Student: How does a nanobody grip helices whose greasy side chains lie among charged and polar ones? The target is a Corynebacterium DUF1707 SHOCT-like domain-containing protein.

Target: MDDHLRLSDNERISAMSALATHFTEGRLDTSEFDERTLAASQAKTRGDLRPLFDDLPGQLPAALDGARR

Starting nanobody: QVQLVESGGGLVQAGGSLRLSCAASGNISKSYLLGWYRQTPGSQRELVATIATYANDDAGNTNYVDSVKGRFTISGDNAKNTVYLQMSSLKPEDTAVYYCNLLQLASGGDSAESYWGQGTQVTVSS

Computed backbone of the complex, before any changes:
């Protein structure tokens, strides 16, 4: 995982959309969704995104999709 | 600066349909996340549906809360900078003020911008 690689605008938007999926599935409450989408929108590197998804299951956004578990 | 104007709300009988529009004007990024939210008096705004729009003009991912899946459809027209919420099989529980929100990124990703519309009332009578 290359956490220092910088994100594109599309990758930030994709991360926010992935967070919206988790919110609609009930894994995030409104406050958590708001906080994490703001953080995702301001993320500069893959390492900035990773903590936002560490406690969430399922498909990772494309910028973080480098390992199987 | 971006301005969002919702339209298409109104009074409709249960089982009916409405189509909401969110028209965006101003300095709109090529990539953004647009969401429809709804709010009843005394409650916080609740997410209803989102659509992500990407700079390469791909139709982005859509998401819906469970209570509207199969009944509501979010879609976009990038040429008009407009996003729609098609609402079908409406229930009294869908009564709310509906707001659109646009979250976009400045070129280069240095800042996030969030904009809200003024809202449009949807009232579903039994």
């Amino acid at each position: 995982m290359d956490d220092h690689l910088r994100l594109s605008d599309n990758e930030r938007i994709s991360a926010m959309s992935a967070l919206a999926t988790h919110f609609t599935e009930g894994r995030l409450d409104t406050s958590e969704f708001d906080e994490r989408t703001l953080a995702a929108s301001q993320a500069k590197t893959r390492g900035d995104l990773r903590p936002l998804f560490d406690d969430l299951p399922g498909q990772l956004p494309a910028a973080l999709d480098g390992a199987r578990r | 600066q971006v301005q969002l104007v919702e339209s298409g709300g109104g009074l409709v009988q249960a089982g009916g349909s409405l189509r909401l529009s969110c028209a965006a004007s101003g300095n709109i990024s090529k990539s953004y996340l647009l969401g429809w939210y709804r709010q009843t008096p005394g409650s916080q705004r609740e997410l209803v549906a989102t659509i992500a729009t990407y700079a390469n003009d791909d139709a982005g991912n859509t998401n819906y809360v469970d209570s509207v899946k199969g009944r509501f459809t979010i879609s976009g027209d990038n040429a008009k900078n407009t996003v729609y919420l098609q609402m079908s099989s409406l229930k009294p529980e869908d009564t709310a003020v509906y707001y659109c929100n646009l979250l976009q990124l400045a070129s280069g990703g240095d800042s996030a911008e969030s904009y809200w519309g003024q809202g449009t009332q949807v009232t579903v009578s039994s």

Tutor: It must cover the greasy atoms without stranding polar groups. All structures and binding changes here are computed by a model, not measured. Numbering is sequential along each chain, with no antibody scheme. Substitutions are always in the binder, and each design is compared with the best so far, the template.

Student: Binder S31 in CDR1 hydrogen-bonds to target N10 and packs on I13. Say whether S to D at position 31 raises predicted binding.

Tutor: It doesn't; it lowers it. No reliable pose emerges, though repulsion from target D9 might contribute.

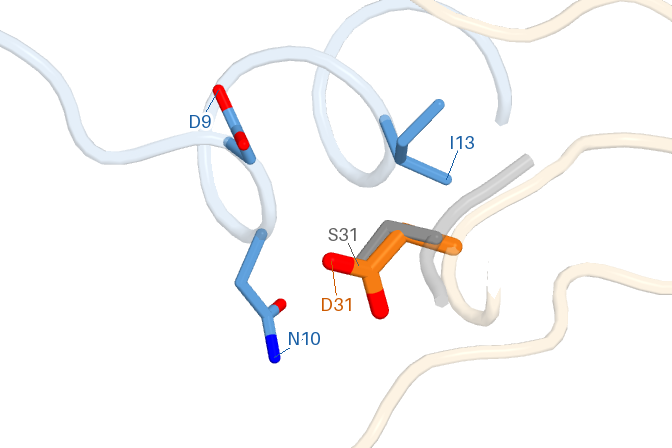
S to D at position 31 near target D9, N10 and I13, with old side chains gray, new ones orange and target residues blue. Only one of the repeated predictions is pictured each time, with dashes for its possible hydrogen bonds; some don't hold up in repeat predictions, and the text doesn't count them.

Student: S111 in CDR3 has no steady target contact. Would I regret S to G at position 111?

Tutor: No, predicted binding improves greatly, making this the template. G111 forms a backbone-to-backbone hydrogen bond with target S41, and binder S107 and G108 bond to target D9, though S31 loses its bond. Glycine's flexibility probably lets the loop settle.

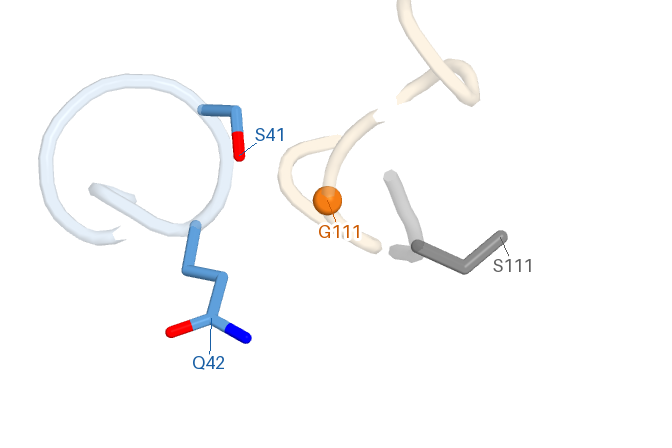
S to G at position 111, beside target S41 and Q42.

Student: S31 now grazes target N10 and I13, and G111 holds target S41. S to I at position 31 with G to T at position 111: good idea or bad?

Tutor: Bad; predicted binding plunges, leaving no trustworthy pose. Branched threonine may restrict the loop, but either substitution could be responsible.

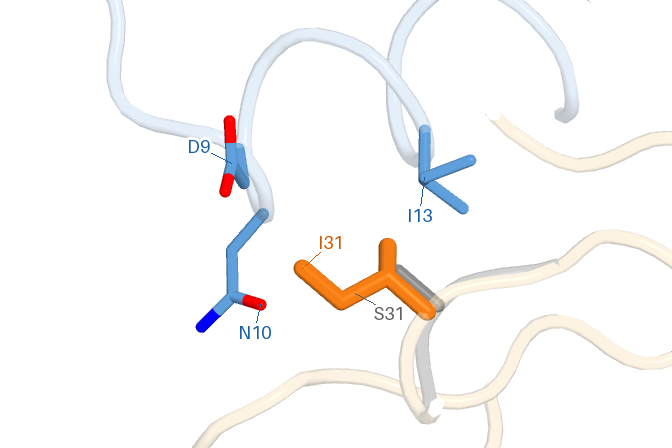
S to I at position 31, near target D9, N10 and I13.

Student: G109 skims the target around S41, D110 salt-bridges target K44, and G111 bonds to S41. Tell me whether G to S at position 109, D to V at 110 and G to Q at 111 bind better or worse.

Tutor: Far worse, the model predicts, with no dependable pose. Removing two glycines and a charge together obscures the cause.

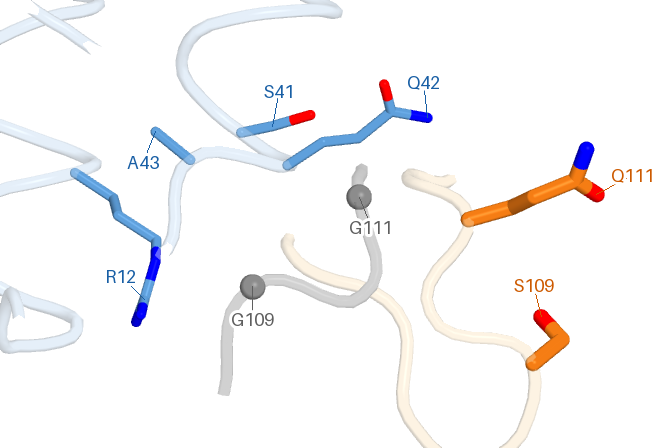
G to S at position 109 and G to Q at 111, overlaid on the template's pose near target R12, S41 and Q42.

Student: In CDR2, T50 packs on target A20 and A55's backbone bonds to target N10. Do T to F at position 50 and A to D at 55 raise binding?

Tutor: They do in the prediction, and both enter the template. F50 spreads across target S17, A20, T21 and T24, while D55 keeps the backbone bond. The ring's broader coverage is the likelier cause, though neither is tested alone.

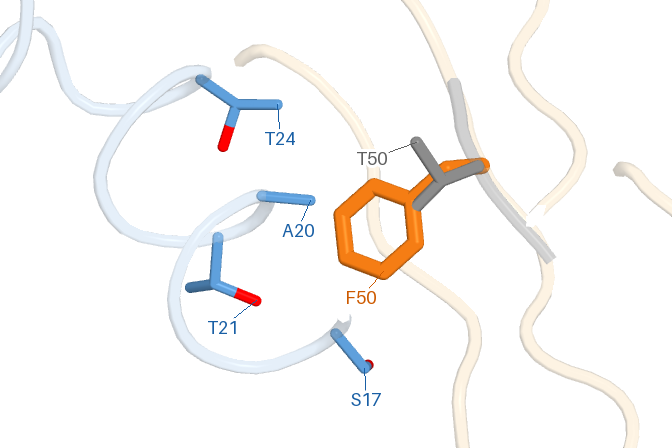
T to F at position 50, against target S17, A20, T21 and T24.

Student: S107 hydrogen-bonds to target D9. Would I regret ordering S to V at position 107?

Tutor: Not really; predicted binding is unchanged, so the template stays. Valine makes no steady contact, while binder D110 regains its salt bridge to target K44. The lost bond seems dispensable or compensated.

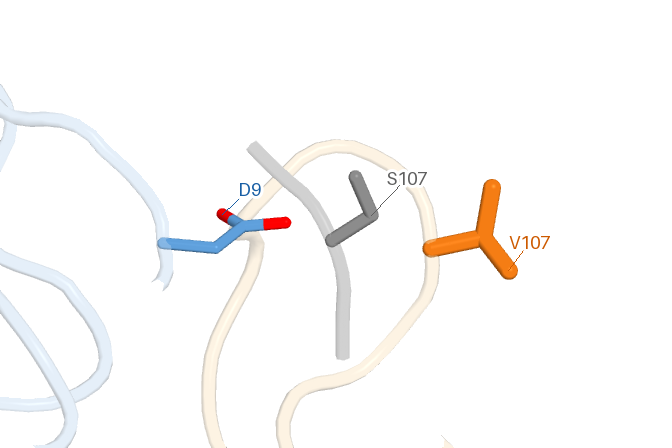
S to V at position 107, near target D9.

Student: S31 only brushes target N10 and I13 in this template. S to D at position 31 again: good idea or bad?

Tutor: Neither; computed binding holds steady, although D31 sits near the like-charged target D9. A substitution's cost evidently depends on the surrounding binder.

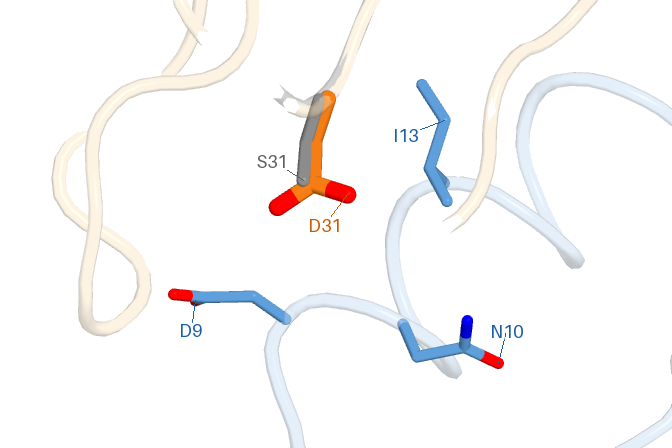
S to D at position 31, beside target D9, N10 and I13.

Student: Y32 grazes target I13, Y54 packs on N10, I13 and S14, and A112's backbone bonds to S41. Better or worse with Y to N at position 32, Y to L at 54 and A to L at 112?

Tutor: Better, by prediction, and all three carry forward. N32 still grazes I13, L54 keeps N10 and I13, and L112 packs on target L38 and S41. Binder S31 regains its bond, while S107, G108 and G111 lose theirs. New hydrophobic packing may outweigh those losses, but credit can't be divided.

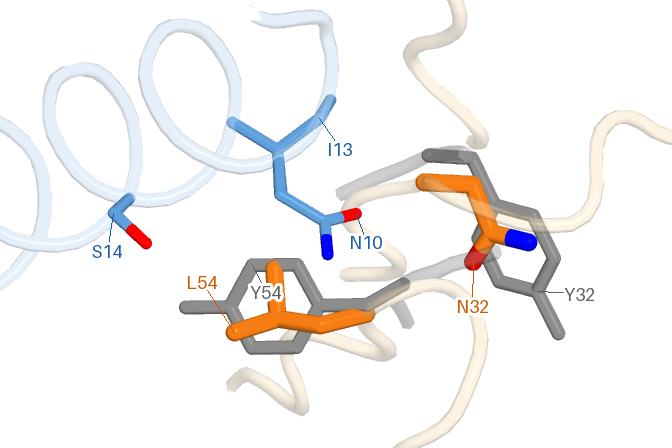
Y to L at position 54 and Y to N at 32, near target N10, I13 and S14.

Student: S31 bonds to target N10, L33 packs on M16 and S17, and L112 on L38 and S41. Say whether S to G at position 31, L to F at 33 and L to F at 112 raise binding.

Tutor: They don't; predicted binding falls steeply, with no credible pose. Added rings might crowd the interface, but that is a guess.

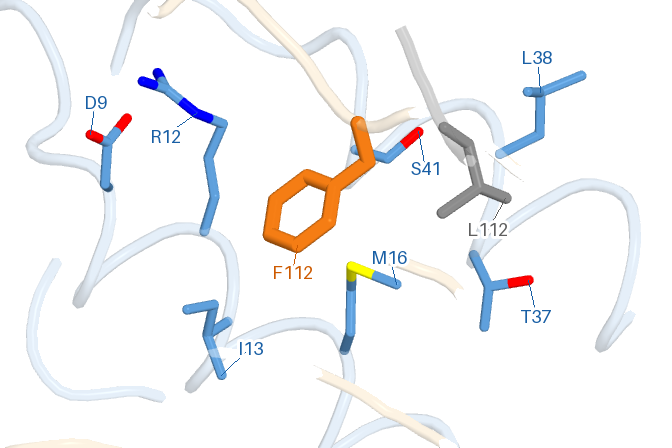
L to F at position 112, near target M16, L38 and S41.

Student: G108 and G109 skim target D9 and R12, and L112 packs on L38 and S41. Would I regret G to Y at position 108, G to A at 109 and L to M at 112?

Tutor: Not really; modelled binding stays level. Y108 and A109 make no steady contact, while M112 adds target M16 and T37. Flexible methionine seems to fit without any net gain.

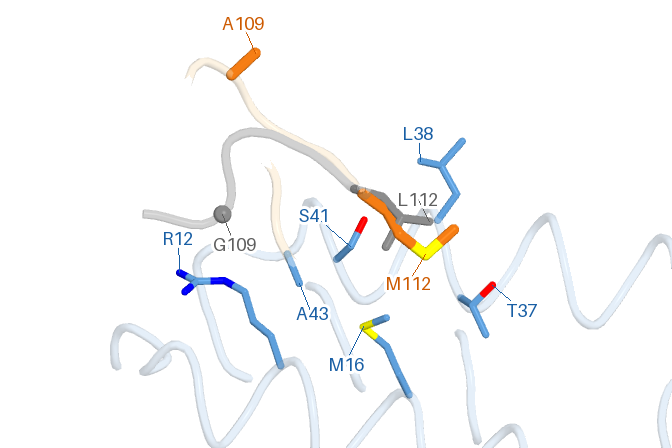
L to M at position 112 and G to A at 109, near target M16, T37, L38 and S41.

Student: L103 packs on target M16, G111 grazes S41, and L112 covers L38 and S41. L to I at position 103, G to W at 111 and L to F at 112: good idea or bad?

Tutor: Bad; predicted binding drops. I103 keeps M16 and W111 hardly engages. F112 leaves L38 and takes target D9, R12 and I13, which binder L105 loses, so the ring may displace a useful leucine.

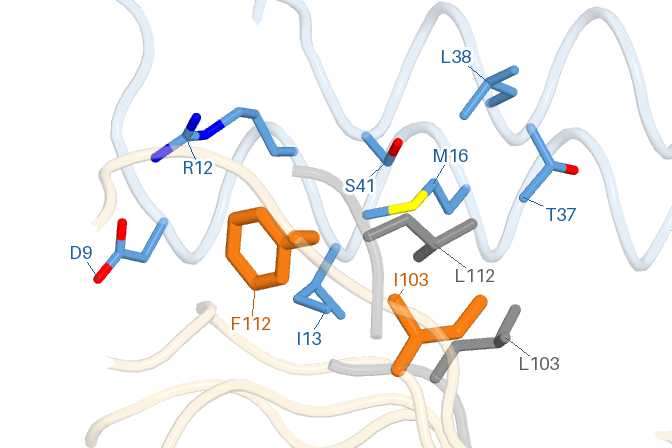
L to F at position 112 and L to I at 103, near target R12, I13 and M16.

Student: F50 covers target S17, A20, T21 and T24, and L105 packs on D9, R12, I13 and S41. Better or worse with F to L at position 50 and L to H at 105?

Tutor: Much worse in the model, and the pose shifts. L50 only grazes A20, while H105 bonds to D9 but loses the other three. Lost packing at either site could explain it.

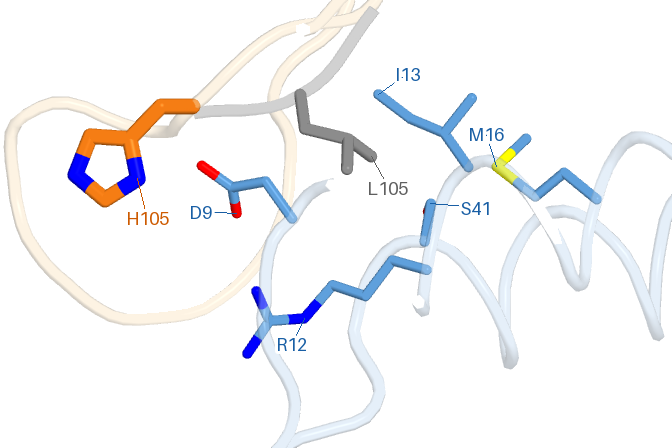
L to H at position 105, near target D9, R12, I13 and S41.

Student: F50 has that same patch, and G108 skims target D9, R12 and K44. Do F to W at position 50 and G to D at 108 raise binding?

Tutor: They don't; predicted binding is flat. W50 covers the same residues and hydrogen-bonds to target S17, while D108 finds no steady partner. Either aromatic ring seems sufficient.

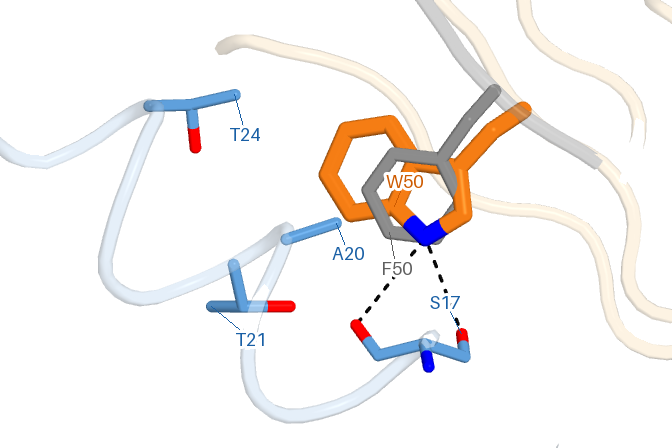
F to W at position 50, against target S17, A20, T21 and T24.

Student: L33 packs on target M16 and S17, and T53 grazes I13. Would I regret L to I at position 33 and T to V at 53?

Tutor: Not really; expected binding is unchanged. I33 adds I13, and V53 still only grazes it. Preserving size probably preserves the fit.

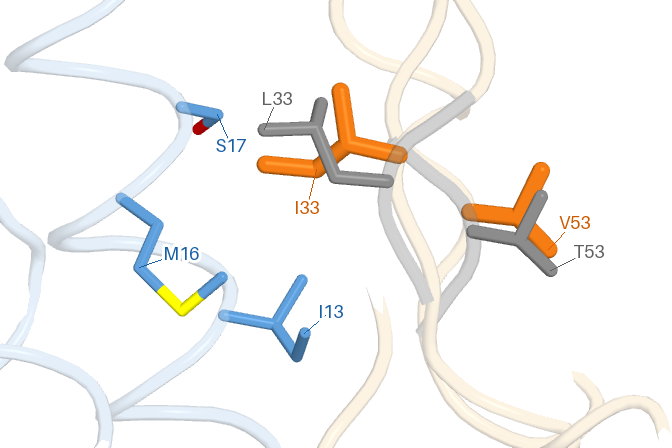
L to I at position 33 and T to V at 53, near target I13, M16 and S17.

Student: A52 brushes target I13 and S17, L105 packs on D9, R12, I13 and S41, and G109 skims R12. A to N at position 52, L to R at 105 and G to Y at 109: good idea or bad?

Tutor: Bad; predicted binding falls sharply, with no convincing pose. Arginine beside target R12 is a suspect, but isn't isolated.

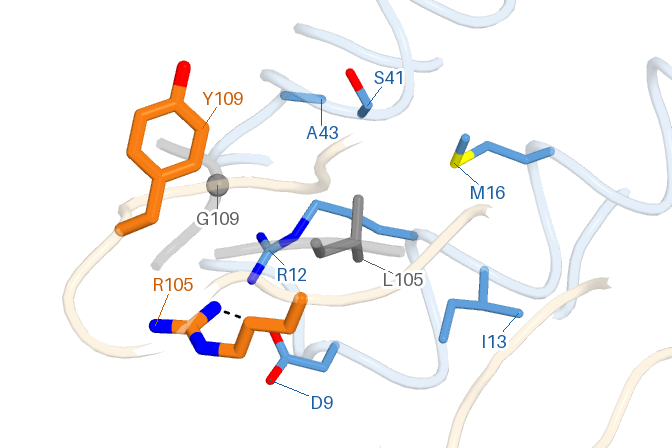
L to R at position 105 and G to Y at 109, near target D9, R12 and I13.

Student: S31 bonds to target N10, and G109 skims R12 and S41. Better or worse with S to P at position 31 and G to Y at 109?

Tutor: Neither; predicted binding looks about equal. P31 packs on target D9, N10 and I13, while Y109 bonds to R6 and packs on R12 and K44. Tyrosine is tolerated here, pointing to the previous design's other substitutions.

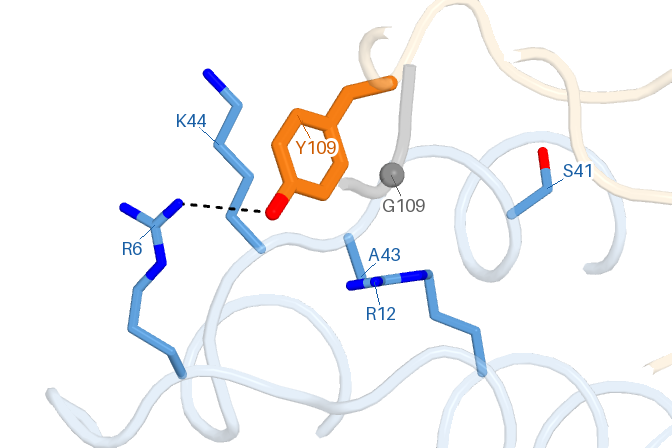
G to Y at position 109, near target R6, R12 and K44.

Student: L54 packs on target N10 and I13, and G108 skims R12. Say whether L to Q at position 54 and G to R at 108 raise binding.

Tutor: They don't; they lower it in the prediction. Q54 bonds to N10's backbone but abandons I13, and R108 has no steady contact. Uncovering I13 may be the cost, though the added charge could matter.

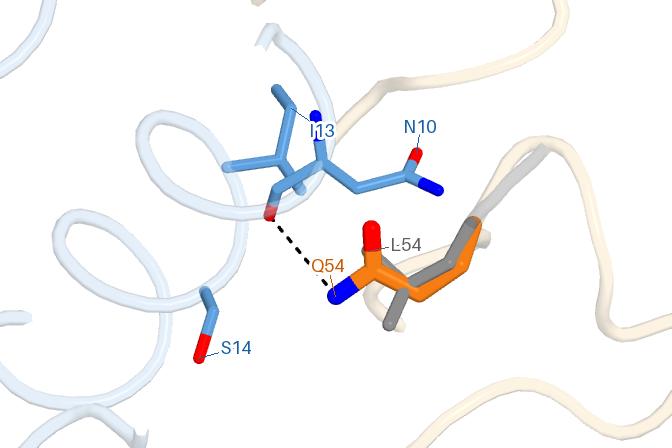
L to Q at position 54, near target N10, I13 and S14.

Student: L105 packs on target D9, R12, I13 and S41, and D110 lacks a steady contact. Would I regret L to N at position 105 and D to Y at 110?

Tutor: Probably; predicted binding gets far worse. N105 bonds to D9 and R12 but leaves I13, Y110 reaches target R6 and K44, and binder L112 slips off target L38. Hydrogen bonds apparently fail to replace hydrophobic packing.

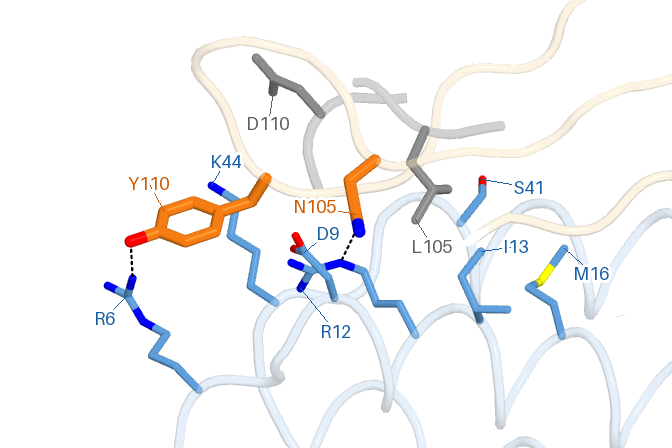
L to N at position 105 and D to Y at 110, near target R6, D9, R12 and K44.

Student: Which design is best overall?

Tutor: The template carrying N32, F50, L54, D55, G111 and L112. Its modelled interface is confident, and it is predicted to bind far better than the start.

Final nanobody: QVQLVESGGGLVQAGGSLRLSCAASGNISKSNLLGWYRQTPGSQRELVAFIATLDNDDAGNTNYVDSVKGRFTISGDNAKNTVYLQMSSLKPEDTAVYYCNLLQLASGGDGLESYWGQGTQVTVSS

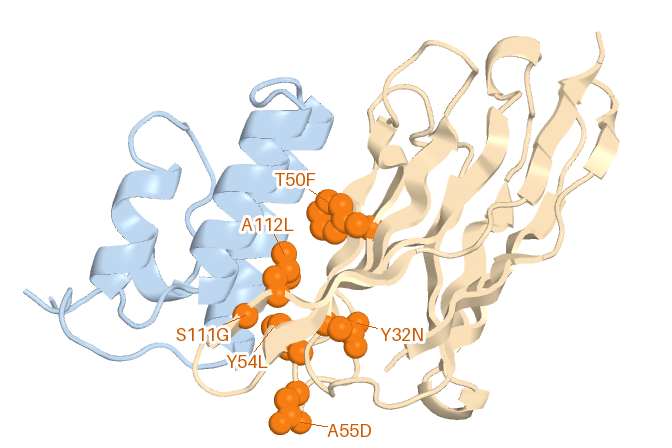
The final complex, with the target pale blue, the binder pale orange and changed side chains as orange spheres.

Student: So what does this target want?

Tutor: The predictions favor hydrophobic coverage of its helices. That means an aromatic at binder position 50 over target A20, T21 and T24, beside framework L47. They favor aliphatic side chains at 33 and 103 on target M16, leucines at 54 and 105 on I13, and leucine or methionine at 112 on L38. Glycine at 111 gives the clearest single gain, while 107 to 109 tolerate several substitutions.

They argue against polar replacements at 54 or 105, phenylalanine at 112 and larger residues at 111, although those verdicts come from combined substitutions. Extra hydrogen bonds are no reason to give up packing.